# Reading an antibody's interface with human Protocadherin Fat 4

The starting design is an antibody Fv modelled against a cadherin domain of human Protocadherin Fat 4, where it sits across several loops and the neighboring strands.

Target sequence: LQAIESVNVVENWQAGHSIFQAKAVDPDEGVNGMVLYSLKQNPKNLFAINEKNGTISLLGPLDVHAGSYQIEILASDMGVPQLSSSVILTVYVHDVNDNSPVF

Starting design: VH: QVQLVQSGAEVKKPGASVKVSCKASGYTFTNYFMHWVRQAPGQGLEWMGRILDSKGYTKYAPRLQDRVTMTRDTSTSTVYMELSSLRSEDTAVYYCARSTDVDDDEYQPMLYWGQGTTVTVSS VL: DVVMTQSPLSLPVTLGQPASISCKSSQSLLDNFGNNLLNWFQQRPGQSPRRLIYKASNRQSGVPDRFSGSGSGTDFTLKISRVEAEDVGVYYCMQDLFDPITFGQGTRLEIK

The two are predicted to dock like this:
């Protein structure tokens, strides 16, 4: 099942730091369950993901005129056969002059 | 152990350009940012910009963006900072500073620093 | 730009006594995870800057435990519990949440 998630970033946030952390849970694996994360869709290769903890970071400049970017995050287990699921993360980009609050 | 070695001191006249290099050693290819920071005599630190080594993406400080260019040569693990239209107030020590990898467990900008390059712009 | 304001700008300290440096930012430095993206650097005379503290309170590896950082949001403090002779230098706070990255003016620590 795909879920829709969103995060807000400001155009002038420094690249390199994390903007979102994906978290998938395998209810059938218990404490031995291990999930590996990857990006199935990575618009303009502007994002990175930590394979083990699901943390997403910016690599480059975002265009406020694009309004948003959509990233498809894939979570795969270590099972045989391998099972996986995905979620779409929408990254909304706010102008530095947009006085909107940021959480 | 990451080490950053910068090019030597420069003396320039107003209106000229300077290009400072920063060579990294002691690591394998990774995703990291190289930052440039300068310090005028007796003054504090001023961030000039950064470049992502793997993809060449840059961000420059707004005060300098019309005059600064950062480039890299991944085959030699070297980053360059070029500042044009030099003025006497550009006299400073110029440092490169490298981040950890972007996909590291705990990302840290400006962890490793070069030795500094003195640029003197004589009027 | 985010303005970083340090106080005091000059800090004469007797050897063995504590020292405290304040840094205030013009905007909150909290990220989406509740981390404060505030760093403390030390620059000894004639040397490159060296990071002491990251994310407001985490001591960089190799930094003596007499250095500590605290604070949140816009108000931050660097403390040295017992000043030693090798602590002479200039201390800078720096925020790295917003571009452009900005530093405080620096605090010169001297032994009196």
């Amino acid at each position: 099942l795909q879920a829709i998630e969103s995060v807000n970033v400001v155009e002038n946030w420094q690249a390199g730091h994390s903007i979102f952390q994906a978290k998938a849970v395998d209810p059938d694996e218990g404490v031995n369950g291990m999930v590996l994360y990857s990006l199935k869709q990575n618009p303009k290769n502007l994002f990175a993901i930590n394979e083990k903890n699901g943390t997403i970071s910016l690599l480059g400049p975002l265009d406020v005129h694009a309004g948003s970017y959509q990233i498809e995050i894939l979570a795969s287990d270590m099972g045989v056969p391998q099972l996986s699921s995905s979620v779409i993360l929408t990254v909304y980009v706010h102008d530095v002059n947009d006085n909107s609050p940021v959480f | 152990q990451v080490q950053l070695v910068q090019s030597g001191a420069e003396v320039k006249k107003p209106g000229a350009s300077v290009k400072v290099s920063c060579k990294a050693s002691g690591y394998t290819f990774t995703n990291y940012f190289m930052h440039w920071v300068r310090q005028a005599p007796g003054q504090g630190l001023e961030w000039m910009g950064r470049i992502l080594d793997s993809k060449g993406y840059t961000k420059y400080a707004p005060r300098l963006q019309d005059r600064v260019t950062m480039t890299r040569d991944t085959s030699t693990s070297t980053v360059y900072m070029e500042l044009s239209s030099l003025r006497s107030e550009d006299t400073a020590v110029y440092y490169c500073a490298r981040s950890t990898d972007v996909d590291d467990d705990e990302y840290q900008p400006m962890l490793y620093w070069g030795q500094g390059t003195t640029v003197t712009v004589s009027s | 730009d985010v303005v970083m304001t340090q106080s005091p700008l000059s800090l004469p300290v007797t050897l063995g006594q504590p020292a405290s440096i304040s840094c205030k930012s013009s905007q909150s430095l909290l990220d989406n995870f509740g981390n404060n993206l505030l760093n403390w650097f030390q620059q000894r005379p004639g040397q490159s800057p060296r990071r002491l503290i990251y994310k407001a309170s985490n001591r960089q590896s190799g930094v003596p435990d007499r250095f500590s950082g605290s604070g949140s949001g816009t108000d931050f403090t660097l403390k040295i519990s017992r000043v030693e002779a090798e602590d002479v230098g200039v201390y800078y706070c720096m925020q790295d949440l917003f571009d452009p990255i900005t530093f405080g003016q620096g605090t010169r620590l001297e032994i009196k």

Antibody residues carry H: for the heavy chain or L: for the light chain, while residues without a prefix belong to the target. Numbering runs sequentially along each chain and follows no antibody scheme.

The light chain covers the target from N12 to Q21, with CDR-L3 hydrogen-bonding to the backbone at N12 and Q14, and L:F33 of CDR-L1 lying across S18 to Q21. The heavy chain gathers around G16 and the hydrophobic L59, and reaches out to K44 and N50.

Each design below is compared with the template, meaning the best design so far. All structures and binding effects here come from computation and would need testing at the bench.

## 1. What does L:N32→Y do?

L:N32→Y probably ranks lower, so the starting design remains the template. In CDR-L1, the asparagine touches W13 and hydrogen-bonds to the I19 backbone. Tyrosine still touches both but reaches further, bonding to the backbone of N8 and V10. Meanwhile, the heavy chain loses hydrogen bonds to K44 and N50, which suggests that fitting the larger ring disturbs the rest of the interface.

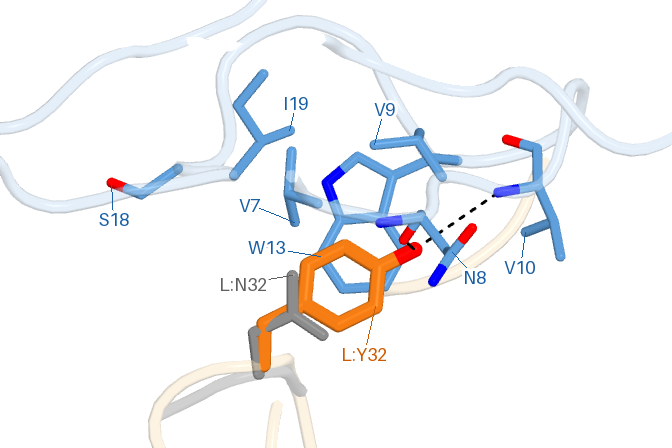
L:N32→Y near N8, V10, W13 and I19, with the old side chain in gray, the new one in orange and target residues in blue. Dashes in these pictures mark polar contacts in a single prediction; the description keeps to bonds found in a majority of the models.

## 2. How does H:Y107→L fare?

Predicted binding is weaker with H:Y107→L, and it is dropped. This CDR-H3 tyrosine rests against G16 and H17, whereas leucine reaches only G16. H17 also loses its contact with L:L37 and its bond to the L:D96 backbone. A broad aromatic ring may be better at enclosing the target histidine.

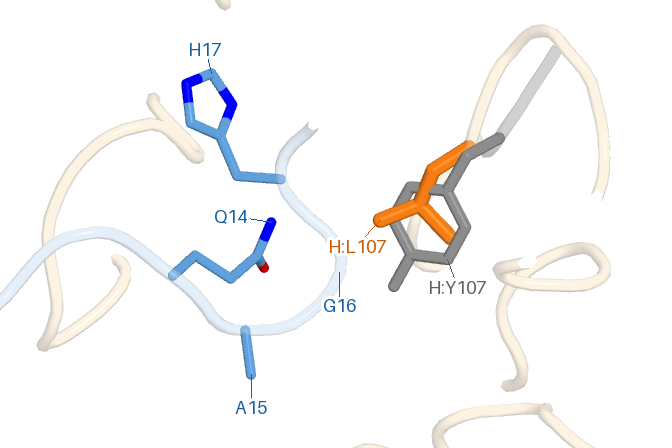
H:Y107→L beside G16 and H17.

## 3. What follows from L:F98→L?

L:F98→L brings a predicted gain and enters the template. Leucine at this CDR-L3 position touches N12 and W13, just as phenylalanine does. Nearby, L:D31 now meets W13 and L:D96 settles against H17. The smaller hydrophobic side chain may let the light-chain loops fit more closely.

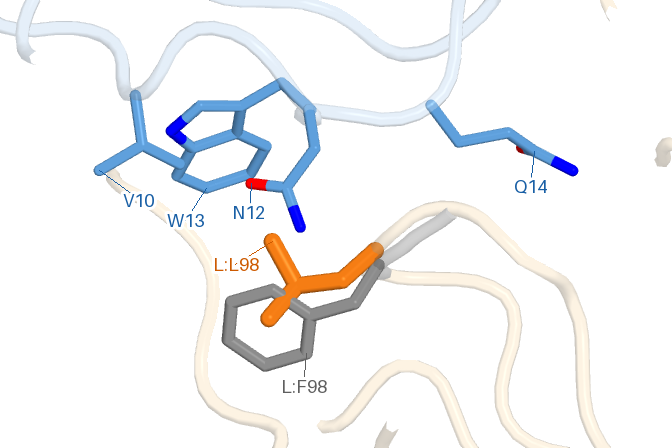
L:F98→L beside N12 and W13.

## 4. What happens with H:Y57→F and L:F33→V?

Together, H:Y57→F and L:F33→V cause a large predicted loss, and neither is kept. Without its hydroxyl, the CDR-H2 ring cannot bond to the K44 backbone, though it spreads onto N45, L46 and P61. In CDR-L1, the short valine retains S18 and F20 but gives up I19 and Q21. Either change could contribute, and this design cannot separate them.

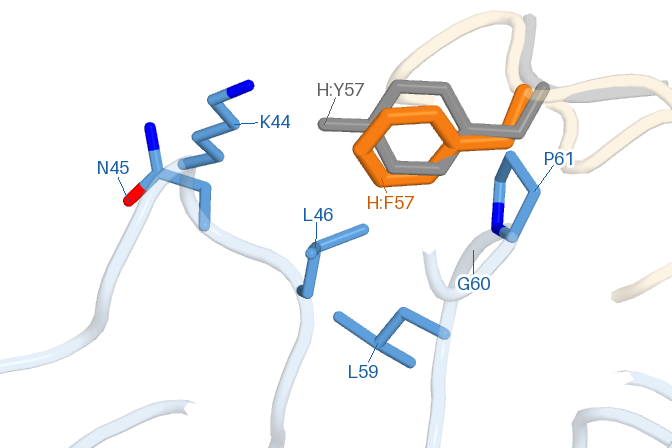
H:Y57→F among K44, N45, L46, L59, G60 and P61.

## 5. Where does L:I101→P rank?

L:I101→P ranks about level with the template, which stays unchanged. Isoleucine and proline both lean on Q14 from CDR-L3. Neither side chain can hydrogen-bond to the glutamine's amide, which may be why the exchange matters little.

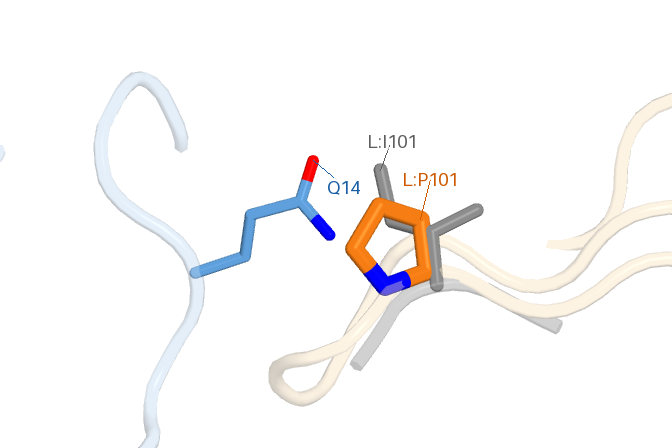
L:I101→P next to Q14.

## 6. What comes of H:L52→M with L:F33→L?

The modelled interaction gets weaker with H:L52→M and L:F33→L, so the template stands. Methionine preserves the CDR-H2 contact with L59. Leucine in CDR-L1 keeps S18, F20 and Q21 but no longer reaches I19. Losing the flat ring's coverage is a plausible cause, although the methionine may share responsibility.

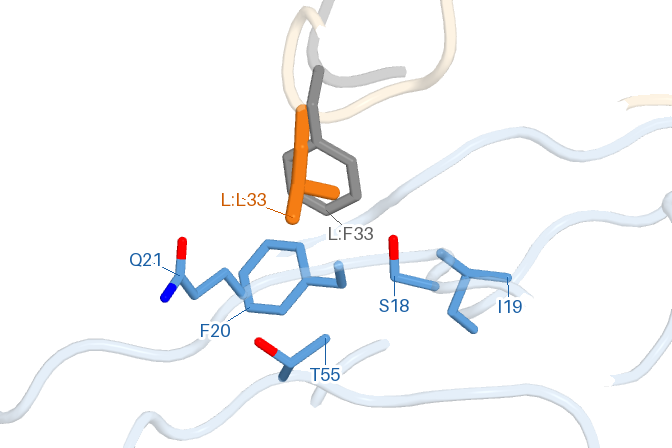
L:F33→L with S18, I19, F20 and Q21.

## 7. How do L:L97→M and L:I101→T play out?

Predicted binding is stronger with L:L97→M and L:I101→T, and both CDR-L3 mutations are carried forward. Methionine maintains the contact with W13 and the backbone pairing with Q14. Threonine turns a nonpolar contact with Q14 into a hydrogen bond, a natural match for glutamine. That bond may help, but neither mutation is tested alone, so the gain belongs to the pair.

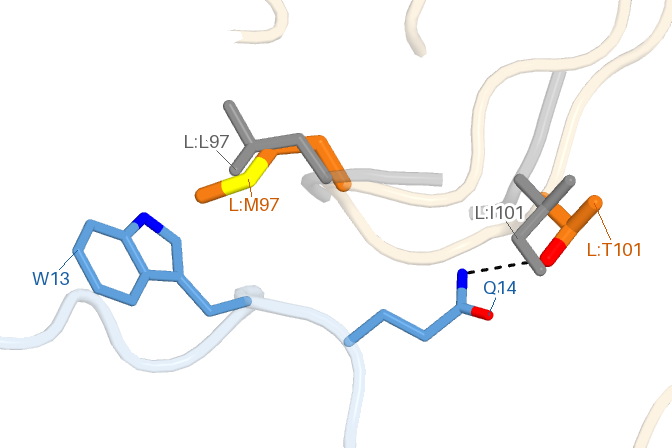
L:L97→M and L:I101→T beside W13 and Q14.

## 8. What do H:P109→L and L:F33→L do together?

The design with H:P109→L and L:F33→L ranks lower and is set aside. The CDR-H3 proline sits against H17, while its replacement only grazes Q14 and H17. The CDR-L1 leucine loses I19 and Q21, and neighboring L:N32 lets go of W13 and the I19 backbone. Looser contact at either site could explain the result.

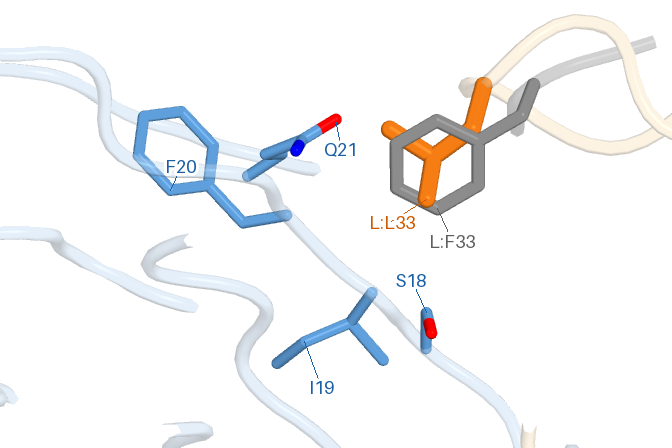
L:F33→L along the stretch from S18 to Q21.

## 9. What is the effect of H:L52→I?

H:L52→I leaves predicted binding about the same and is not adopted. Both isomers touch L59 from CDR-H2. Around that target leucine, H:F33 gains contact as H:Y57 loses it, so its hydrophobic cover seems broadly preserved.

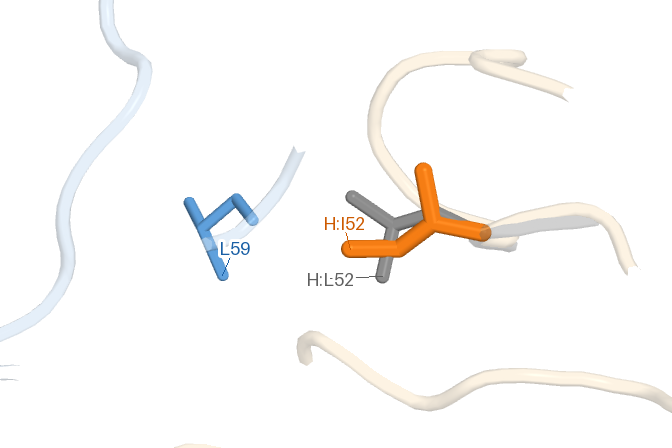
H:L52→I next to L59.

## 10. How does H:N31→M compare?

H:N31→M gives no clear predicted gain or loss, and the template keeps asparagine. This CDR-H1 residue already touches L59, and methionine extends to A48 as well. A nonpolar side chain suits both partners, so the contacts alone do not explain the lack of a gain.

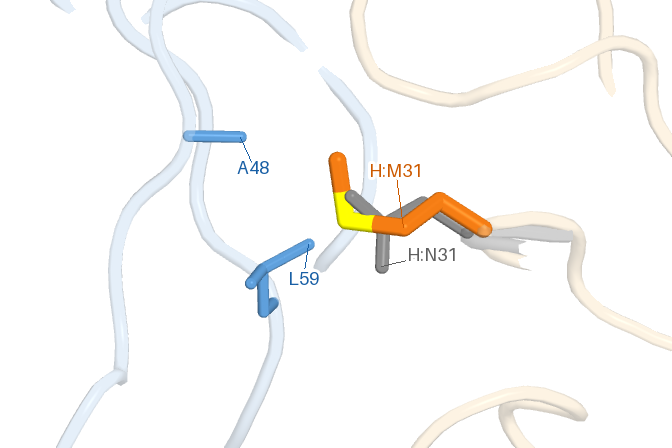
H:N31→M with A48 and L59.

## 11. What happens with H:R50→L?

H:R50→L produces a predicted loss and is discarded. The long arginine reaches from CDR-H2 to Q14, but leucine makes no consistent contact with the target. H:Y57 also loses its hold on K44, L46 and L59. The arginine may therefore help position its own loop as well as cover Q14.

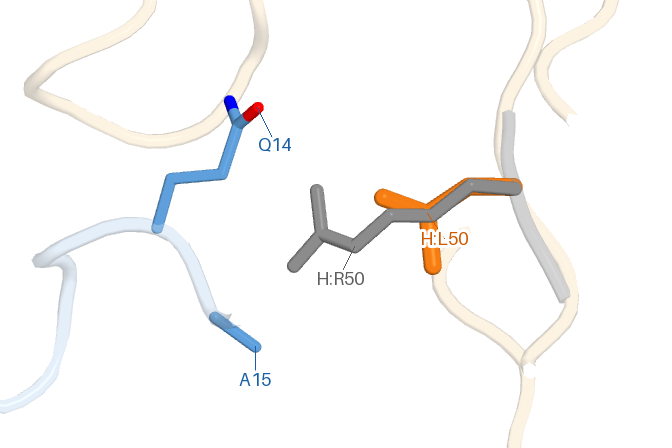
H:R50→L with Q14 and A15.

## 12. Where do H:Y107→S and L:L37→T lead?

With H:Y107→S and L:L37→T, the modelled interaction gets weaker, and neither is retained. Serine merely brushes G16, where tyrosine covers G16 and H17. The CDR-L1 threonine still touches H17, as leucine does. The outcome fits design 2 in suggesting a role for the CDR-H3 ring, though the threonine's share is unknown.

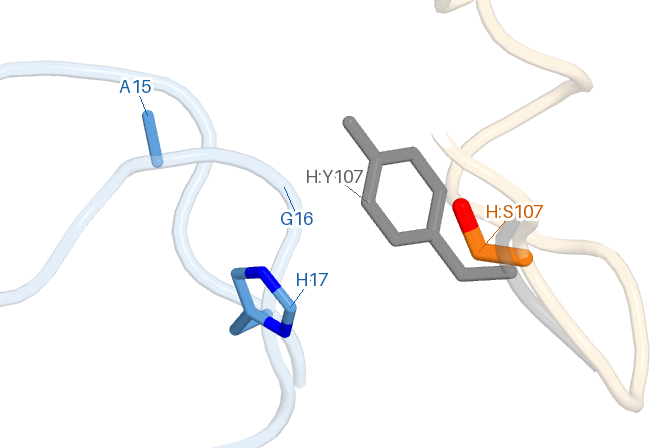
H:Y107→S near A15, G16 and H17.

## 13. How do H:H35→Y and H:D105→H fare?

H:H35→Y with H:D105→H ranks slightly lower, leaving the template as it is. The CDR-H1 position stays at the fringe of Q14 with either side chain. In CDR-H3, aspartate hydrogen-bonds to N50, while histidine only skims N50 and N53. The missing bond may account for the small loss, but its effect is not isolated.

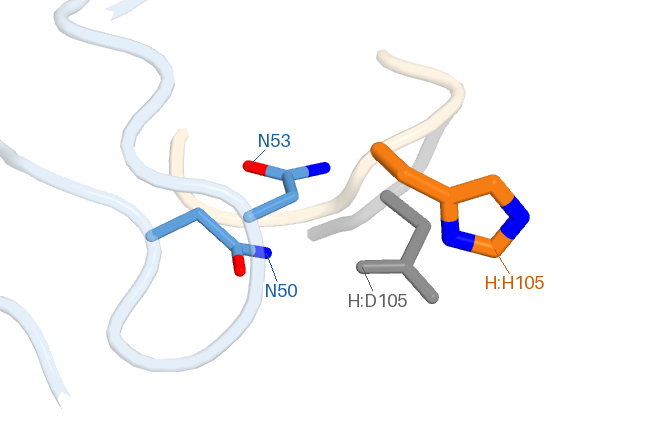
H:D105→H near N50 and N53.

## 14. What does H:D103→L do?

H:D103→L gives a slight predicted gain and joins the template. This CDR-H3 residue bonds to N50 through its backbone, so the bond survives the change of side chain. Leucine adds contact with A48 and I49, and probably suits that nonpolar stretch of strand better than a charged aspartate does.

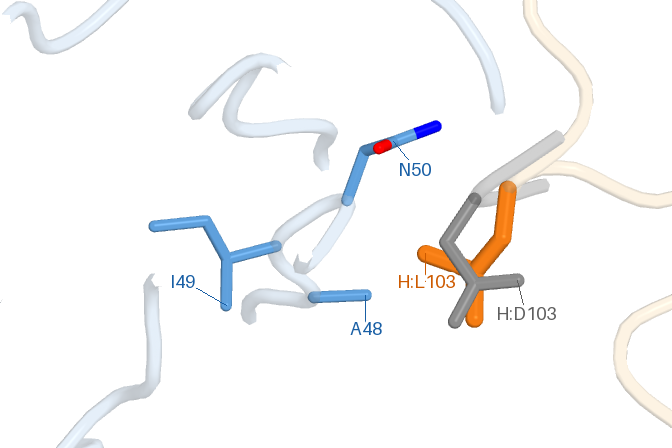
H:D103→L alongside A48, I49 and N50.

## 15. What follows from L:F33→H?

L:F33→H makes predicted binding weaker, so phenylalanine stays. Histidine hydrogen-bonds to S18 and still touches F20, but loses I19 and Q21. As a lone mutation, it supports what designs 4, 6 and 8 suggest: this patch seems to favor a large nonpolar ring. Every replacement tried here loses I19.

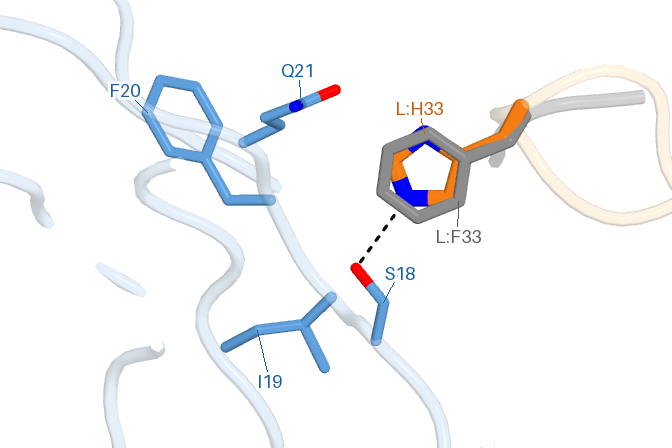
L:F33→H with S18, I19, F20 and Q21.

## 16. Where does H:K55→I rank?

H:K55→I ranks much like the template and is not carried forward. The CDR-H2 lysine lies against L59, while isoleucine makes only glancing contact with N45 and L59. Other contacts with L59 and the bond from H:D105 to N50 also go, as L:N32 regains W13. These shifts do not readily explain the unchanged ranking.

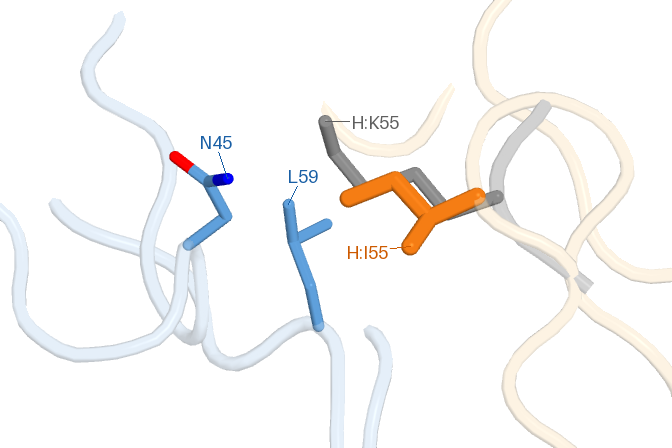
H:K55→I near N45 and L59.

## 17. What comes of H:Y57→T with H:L103→Q?

The modelled interaction holds about steady with H:Y57→T and H:L103→Q, and the template is retained. Threonine gives up the CDR-H2 tyrosine's bond to K44 and its contacts with L46, L59 and G60. In CDR-H3, glutamine keeps A48 and N50 and forms a hydrogen bond to the I49 backbone. The mutations may offset each other, or the tyrosine may matter less than its contacts imply.

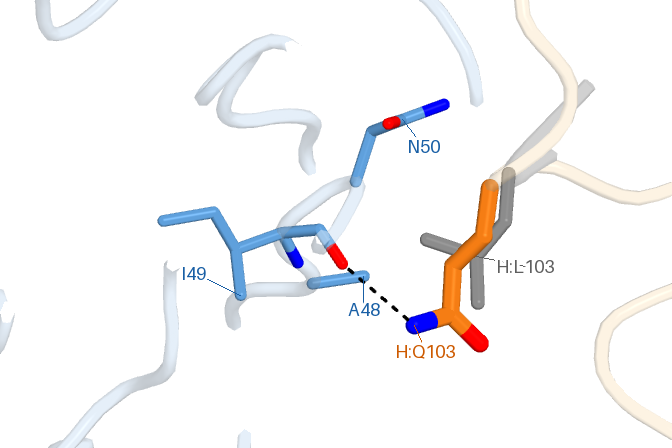
H:L103→Q alongside A48, I49 and N50.

## 18. What is the effect of H:V102→S?

H:V102→S brings a predicted loss and is not kept. The CDR-H3 valine bridges G16 and L59. Serine retains G16 and bonds to S57 through its backbone, but loses L59. The new bond apparently cannot make up for hydrophobic contact with that leucine.

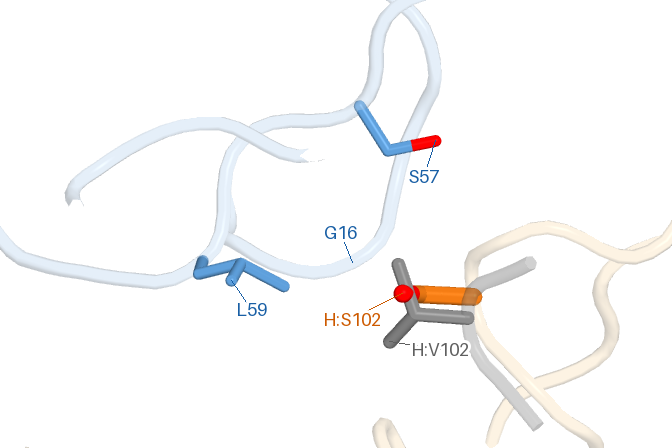
H:V102→S with G16, S57 and L59.

## Which design comes out on top?

Design 14 is the best overall, carrying L:L97→M, L:F98→L, L:I101→T and H:D103→L. It ranks far higher than the starting design, and its interface is predicted with moderate confidence.

Final design: VH: QVQLVQSGAEVKKPGASVKVSCKASGYTFTNYFMHWVRQAPGQGLEWMGRILDSKGYTKYAPRLQDRVTMTRDTSTSTVYMELSSLRSEDTAVYYCARSTDVLDDEYQPMLYWGQGTTVTVSS VL: DVVMTQSPLSLPVTLGQPASISCKSSQSLLDNFGNNLLNWFQQRPGQSPRRLIYKASNRQSGVPDRFSGSGSGTDFTLKISRVEAEDVGVYYCMQDMLDPTTFGQGTRLEIK

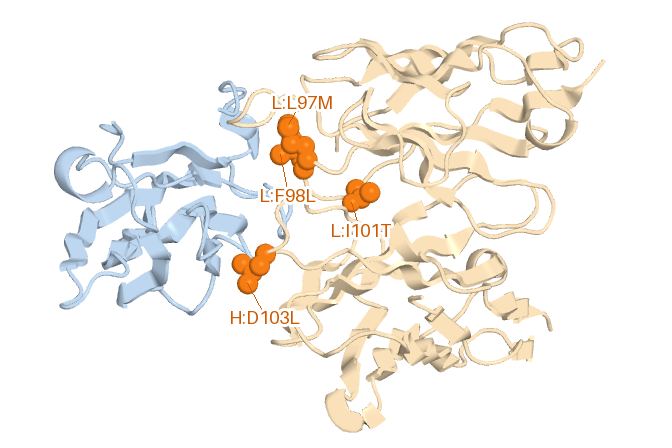
The whole final complex, with the target in pale blue, the binder in pale orange and the side chains that differ from the start as orange spheres.

## What does this target want from a binder?

On the light chain, the predictions favor a CDR-L3 that pairs with the backbone of N12 and Q14 and holds H17 through L:D96. They prefer leucine over phenylalanine at L:98 beside W13, along with the combination of methionine at L:97 and a hydrogen-bonding threonine at L:101. In CDR-L1, they favor phenylalanine at L:33, spanning S18 to Q21.

On the heavy chain, they favor an aromatic H:Y107 over G16 and H17, a nonpolar H:V102 against L59 and a long H:R50 reaching Q14. Leucine at H:103 has a slight edge over aspartate beside A48 and I49, and glutamine may serve there too. H:31, H:52 and H:55 tolerate the single mutations tried.

The predictions argue against shrinking the rings at L:33 and H:107, shortening H:R50 and, less certainly, placing a bulky ring at L:32. They also discourage trading hydrophobic coverage for a hydrogen bond at L:33 or H:102, where designs with the new bond still rank lower.